The killer protein of a plasmid maintenance system, here from Hyphomicrobiales, offers this binder a surface of two characters. One side is a helix rich in arginine, which is positively charged. Beside it runs a loop with greasy and polar residues, and two strand residues lie at the edge. The binder is a nanobody, a single antibody domain that grips mainly through three loops, CDR1, CDR2 and CDR3. All the structures here, and the direction of every change in binding, are computer predictions that no experiment has confirmed.

Target sequence: MIKTFKHQGLYELFYEGATAKIDKKMHARIIVRLDRLEQVASISELNLPGYDFHSLKGFKPTRYTIHVNGPWCITFEIEDGDVYNVDFEQYH

Starting binder sequence: QVQLQESGGGLVEAGGSLRLSCLGSGLISSLEATGWFRQAPGKEREFVASINSDDGGTNYADSVKGRFTISRDNAKNTVYLQMSSLKPEDTAVYYCAGLTYGGNPVWGQGTQVTVSS

Co-folded model of the target and the binder:
Amino acid sequence: MIKTFKHQGLYELFYEGATAKIDKKMHARIIVRLDRLEQVASISELNLPGYDFHSLKGFKPTRYTIHVNGPWCITFEIEDGDVYNVDFEQYH
Amino acid sequence: QVQLQESGGGLVEAGGSLRLSCLGSGLISSLEATGWFRQAPGKEREFVASINSDDGGTNYADSVKGRFTISRDNAKNTVYLQMSSLKPEDTAVYYCAGLTYGGNPVWGQGTQVTVSS
């Protein structure tokens, strides 16, 4: 289950289905990805084509990333099947 | 729904090259992404490479970067994996996979690649 968000736009998309804080072109992809994070039982389930799922170096606890579109990624932490500190970030 | 069919697997000597093909029964460009995964005996299926339909962006597992190249030919409705500098640890069943825009994975049946020393 997703327990916490760092990004308010992701929170609004997940609970309300819309936000003004993220480009509408990305909403459908983000919603699908958040729904998958909500249902995840094992991190291996995120290993899908186009997700570029991997861990980020230098974080405690470990942070993971999944690709959305262009430079945009959803980042998060996982503990015992629960998802924490879900954020929406650009990577270069 | 799109169905995926792999071909091109076989036995190859270490240091050799092999090209895998993934043919779609429907348009591969209708998938959000297409890619390759592999599974060695007794191991979990692991990501190898992917290509995005919208921008053509590619991603590779660290273990294959610089040795493998993914490409797409829309006219042939085919995604390729060019494998070079093959190692015995590349021995696996290679699966073509796609992701629909609705978030559903589509998997091929797999093709065996065996790299002999």

Residues are numbered sequentially along each chain, so the same number can occur in both. On the target, the helix presents R29, V32, R33 and R36, the loop runs from N47 to F53, and the strands add H67 and N69. In the starting model, binder E32 forms salt bridges with target R29 and R33, and binder D54 forms another with R29. Binder A33, F37, A97 and L99 pack against the loop, chiefly at P49. Binder N59 packs on D52, and the backbone of binder G103 hydrogen-bonds to R36. Each trial below alters the running best, which is at first this starting design.

**Trial 1: S30D, G102Y, N104D**

These substitutions put an acid at S30 in CDR1, an aromatic ring at G102 in CDR3 and a second acid at N104 in CDR3. Beforehand, S30 and N104 have no steady contact with the target, and G102 only grazes V32. The variant is on a par with the running best by the score, and the starting design stays in place. Y102 still only grazes V32, and neither new acid finds a steady partner. Side chains that engage nothing new would be expected to change little.

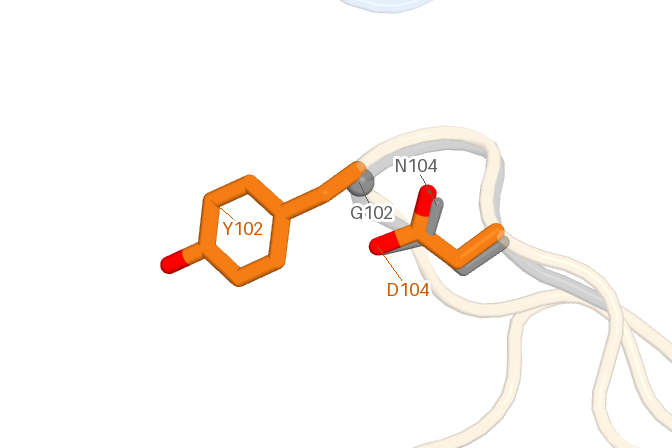
Close-up of G102Y and N104D, with old side chains in gray and new ones in orange; target residues are blue in this series, but none lies close enough to be drawn here. These views use one predicted model apiece and draw its polar contacts as dashes; the description keeps to bonds found in a majority of the models.

**Trial 2: N52R, N104V, P105E**

N52 in CDR2 lightly touches target G50 and H67. In CDR3, N104 has no steady contact and P105 just reaches R36 and L48. The triple variant is superior by the score and becomes the running best. R52 now packs on G50 and H67, hydrogen-bonds to H67 and forms a salt bridge with D52, while E105 pairs with R36 and packs on L48. V104 still touches nothing steadily, and E32 loses R29 but keeps R33. The new charge pairs probably help, though this trial cannot divide the credit among the three substitutions.

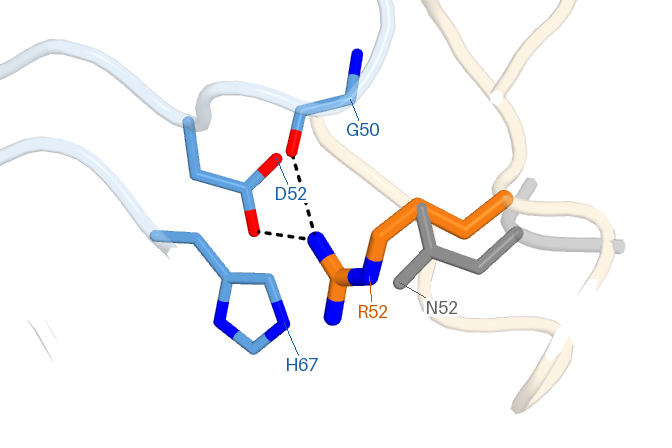
Close-up of N52R with target residues G50, D52 and H67.

**Trial 3: E32W**

E32, in CDR1, holds a salt bridge with target R33. Replacing it with tryptophan gives a variant far inferior by the score, so the running best stands. The model offers no trustworthy placement for W32, and its contacts therefore cannot be read. A likely reason is the lost negative charge: tryptophan is large and aromatic, but it cannot form a salt bridge with an arginine.

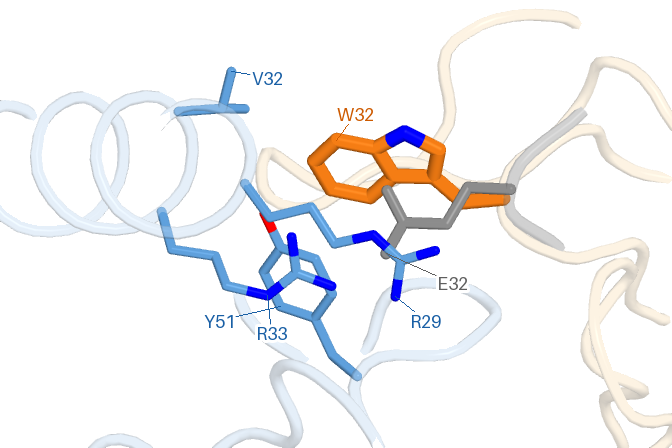
Close-up of E32W, laid onto the earlier design's pose, with target residues R29, V32, R33 and Y51.

**Trial 4: E32Q, S50D, D55T**

Here E32 loses its charge but keeps a similar size, while two CDR2 residues change with it. S50 packs on target P49 and its side chain hydrogen-bonds to the backbone of G50; D55 merely grazes H67. The combination is far inferior by the score and is not carried forward. No reliable pose emerges for it. Losing the charge that faces R33 may contribute, but the three substitutions cannot be separated.

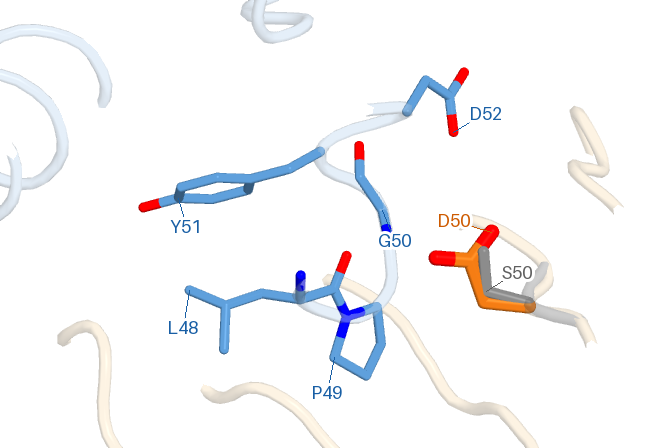
Close-up of S50D, laid onto the earlier design's pose, with target residues L48, P49, G50, Y51 and D52.

**Trial 5: S50N**

Now S50 changes alone, to a larger polar residue. The serine's contacts are packing on P49 and a hydrogen bond to the backbone of G50. The variant is inferior by the score, and the running best is kept. N50 retains the hydrogen bond but no longer packs on P49, and neighboring R52 stops packing on G50. Binder N59 gains a hydrogen bond to D52, which evidently does not compensate. The extra size of asparagine may disturb a close fit.

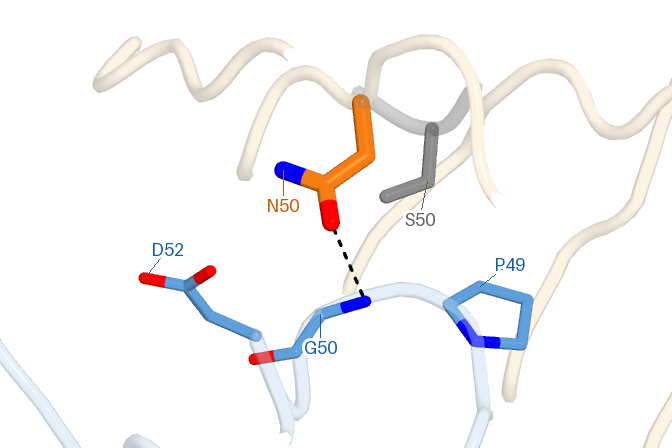
Close-up of S50N with target residues P49, G50 and D52.

**Trial 6: G98I**

G98 sits in CDR3 and only brushes target P49. Isoleucine gives it a bulky, greasy side chain. By the score the variant is far inferior, and the running best remains. With no dependable pose, the contacts do not explain the result. One possibility is that this part of the loop has no room for a side chain of that size.

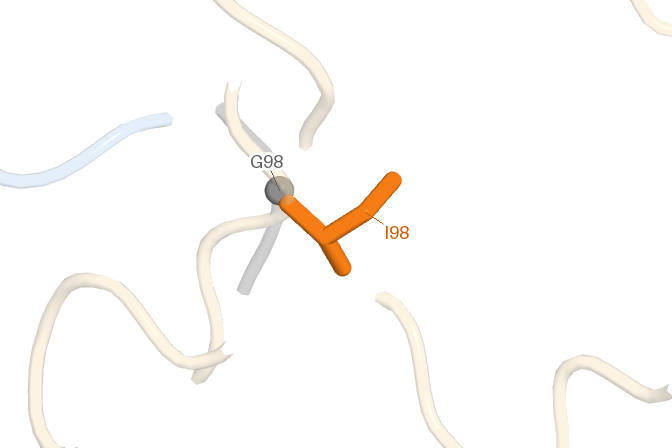
Close-up of G98I, laid onto the earlier design's pose; no target residue is close enough to be drawn.

**Trial 7: L99F, Y101D, E105N**

All three positions lie in CDR3. L99 packs on target Y51, Y101 packs on R29, and E105 joins R36 in a salt bridge while packing on L48. Together the substitutions are far inferior by the score, so none is kept. The predicted pose is too uncertain to show what replaces the old contacts. The set removes both an aromatic ring and a charge from the interface, but which loss matters most remains open.

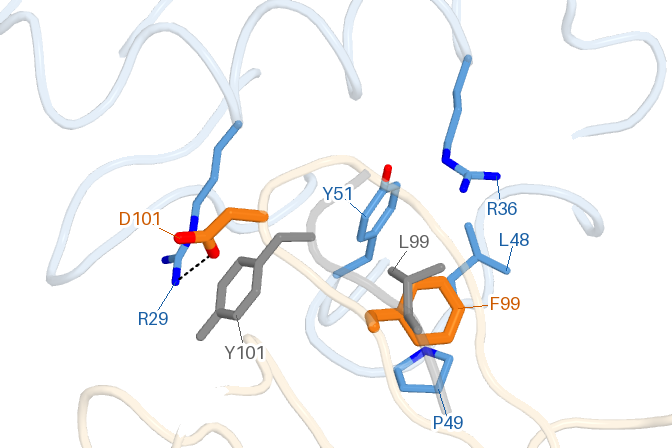
Close-up of L99F and Y101D with target residues R29, R36, L48, P49 and Y51.

**Trial 8: R52T**

R52 is in CDR2, where it packs on target G50 and H67, hydrogen-bonds to H67 and pairs with D52. Threonine is shorter and uncharged. The variant is inferior by the score and is set aside. T52 has no steady contact with the target. E32 regains its packing on R29 and N59 gains a hydrogen bond to D52, yet the prediction still worsens. The simplest reading is that threonine lacks the reach and charge behind the arginine's contacts.

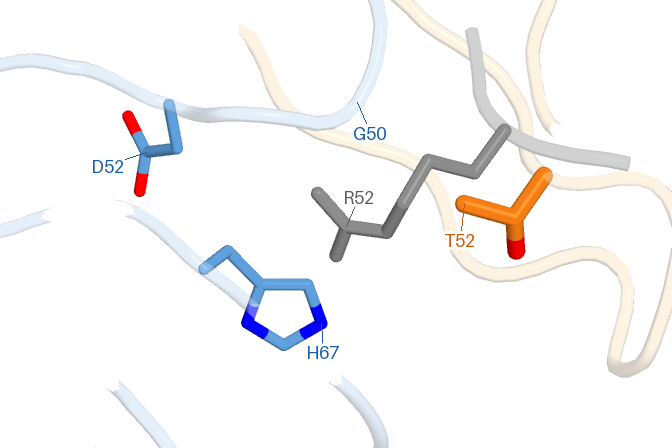
Close-up of R52T with target residues G50, D52 and H67.

**Trial 9: L99D**

The CDR3 residue L99 packs on target Y51. Aspartate replaces this greasy side chain with a charged one. The result is far inferior by the score, and the running best is unchanged. D99 only skims P49, and the packing on Y51 is gone. A charged side chain is poorly suited to replace greasy contact with an aromatic ring, which probably accounts for much of the loss.

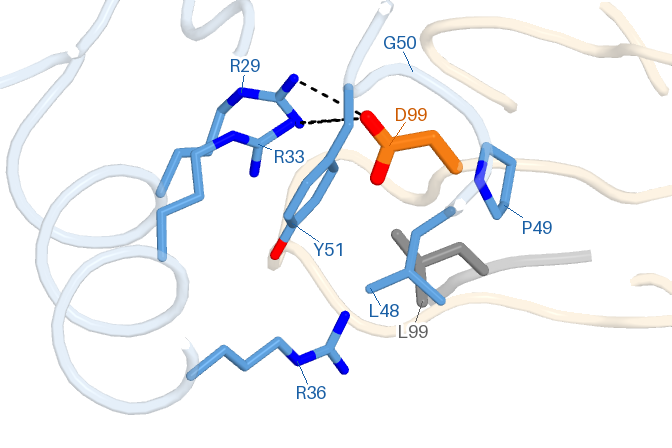
Close-up of L99D with target residues R29, R33, R36, L48, P49, G50 and Y51.

**Trial 10: D54L**

D54, in CDR2, forms a salt bridge with target R29. Leucine is of similar size but greasy and uncharged. By the score this variant is inferior, so D54 stays. L54 makes only slight contact with R29 and N69. The likely cost is the missing negative charge opposite an arginine.

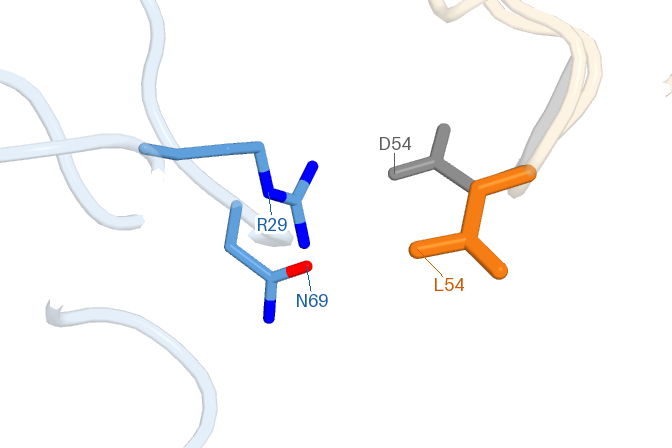
Close-up of D54L with target residues R29 and N69.

**Trial 11: E105L**

E105, in CDR3, forms a salt bridge with target R36 and packs on L48. Leucine gives up the charge for a greasy side chain. The variant is superior by the score and becomes the new running best. L105 packs on both L48 and P49. Here, greasy contact with the loop seems to be worth more than the salt bridge to R36.

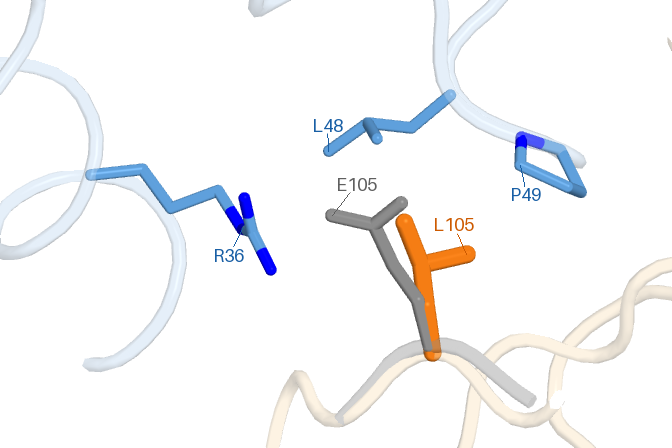
Close-up of E105L with target residues R36, L48 and P49.

**Trial 12: G35A**

G35, in CDR1, barely reaches target P49. Alanine adds a single methyl group. Even so, the variant is far inferior by the score and the running best holds. A35 does pack on P49, but S50 loses both its packing there and its hydrogen bond to the backbone of G50, and R52 also loses its hydrogen bond to that backbone. The added methyl group may displace the neighboring loop from its fit.

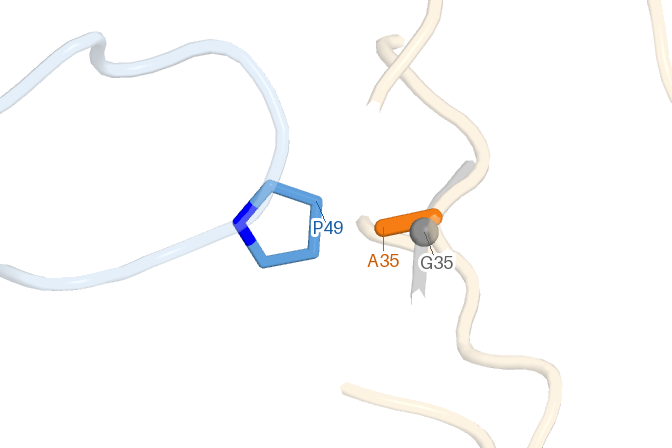
Close-up of G35A with target residue P49.

**Trial 13: S50F**

S50 again changes alone, this time to a large aromatic residue. The serine packs on target P49 and hydrogen-bonds to the backbone of G50. The variant is far inferior by the score and is not adopted. No credible pose is available for F50. Phenylalanine is much bulkier than serine and cannot make the side-chain hydrogen bond, so either difference could be responsible.

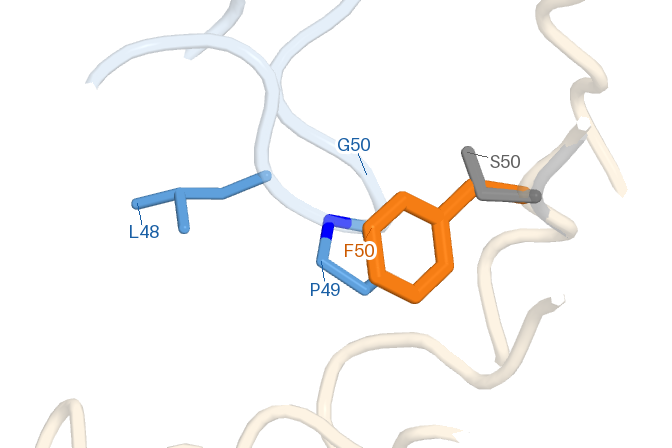
Close-up of S50F, laid onto the earlier design's pose, with target residues L48, P49 and G50.

**Trial 14: R52N**

This substitution restores the starting residue at position 52. In the running best, R52 packs on target G50 and H67, hydrogen-bonds to H67 and to the backbone of G50, and pairs with D52. The variant is far inferior by the score, so arginine stays. N52 only grazes G50 and H67. N59 gains a hydrogen bond to D52, but Y101 no longer packs on R29. Asparagine's shorter, uncharged side chain plausibly explains the lost salt bridge.

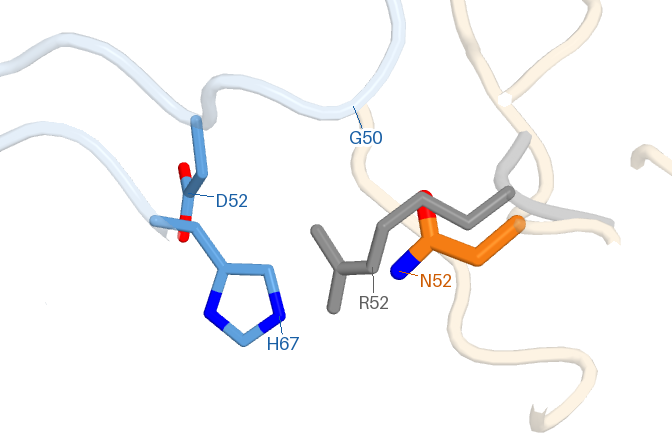
Close-up of R52N with target residues G50, D52 and H67.

**Trial 15: A33W, S50I, G103V**

A33 in CDR1 packs on target P49, as does S50 in CDR2, which also hydrogen-bonds to the backbone of G50. G103 in CDR3 uses its own backbone to hydrogen-bond to R36. All three receive larger side chains, and the combination is far inferior by the score. The running best is retained. Without a trustworthy pose, crowding is a reasonable suspicion, but no single substitution can be blamed.

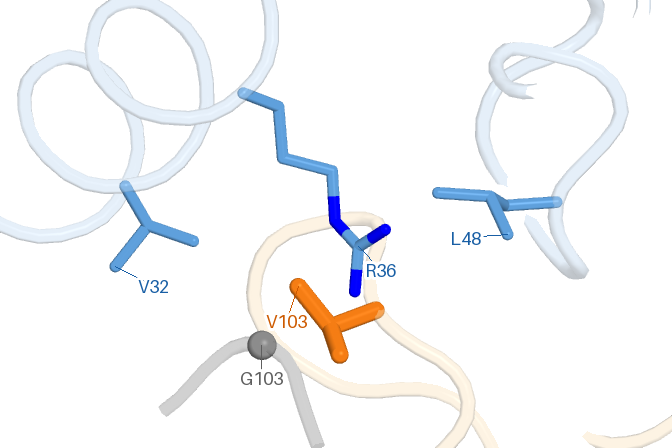
Close-up of G103V, laid onto the earlier design's pose, with target residues V32, R36 and L48.

**Trial 16: R52W, G102R, L105I**

R52 holds its contacts with target G50, D52 and H67, G102 grazes V32, and L105 packs on L48 and P49. The substitutions bring an aromatic ring, a positive charge and a differently branched greasy residue. Together they are far inferior by the score, leaving the running best as it was. The model gives no dependable pose. Tryptophan cannot replace arginine's salt bridge with D52, though the other changes may matter too.

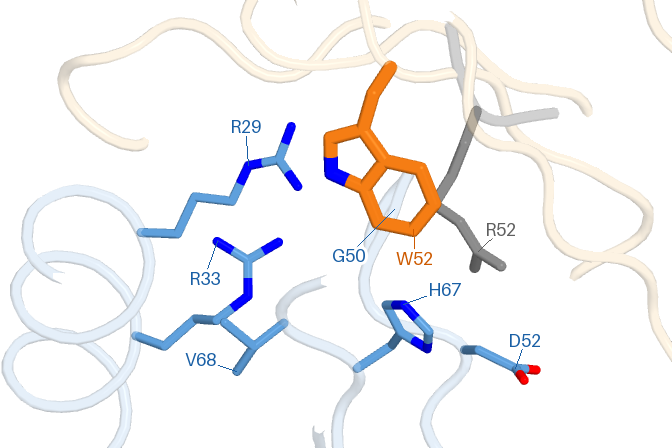
Close-up of R52W with target residues R29, R33, G50, D52, H67 and V68.

**What this target wants from a binder**

The overall best is the variant from trial 11, which differs from the starting design by N52R, N104V and P105L. It is far superior to the start by the score, and its predicted interface is confident.

Final binder sequence: QVQLQESGGGLVEAGGSLRLSCLGSGLISSLEATGWFRQAPGKEREFVASIRSDDGGTNYADSVKGRFTISRDNAKNTVYLQMSSLKPEDTAVYYCAGLTYGGVLVWGQGTQVTVSS

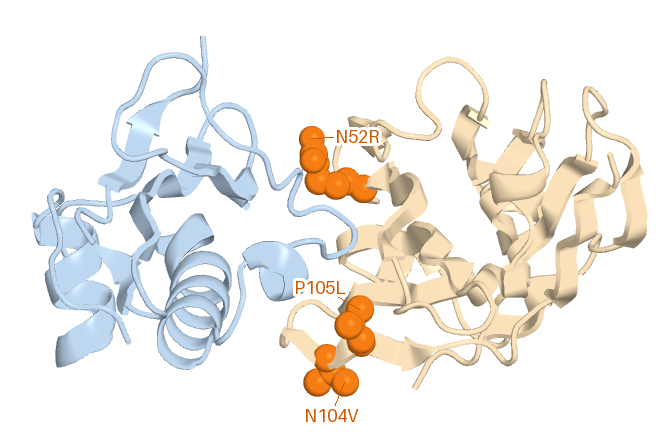
The whole final complex, with the target in pale blue, the binder in pale orange and the side chains that differ from the start as orange spheres.

The predictions favor negative charge facing the arginine helix. Binder E32 pairs with R33, and D54 with R29; losing either charge in a single substitution is predicted to hurt. Charge is not best everywhere, however: at position 105, leucine packing on L48 and P49 outranks glutamate paired with R36.

Position 52 favors a long, positively charged side chain that can reach D52, H67 and G50. Threonine and asparagine both fare worse there, and tryptophan fails in company with other changes. Position 99 wants a greasy residue against Y51, and aspartate is a poor substitute.

Close to P49 and G50, small residues are favored. S50 outranks asparagine and phenylalanine, while G35 does not tolerate even alanine. G98 does not accept isoleucine, though the contacts do not show why. A33, Y101 and G103 also contribute contacts, but they were altered only in groups, so their individual needs remain uncertain. So does the value of V104, which touches nothing steadily.

For a new binder, the predictions favor keeping acids opposite R29 and R33, an arginine near D52, and greasy side chains over L48, P49 and Y51. They advise against bulk where the CDR1 and CDR2 loops sit close to P49 and G50.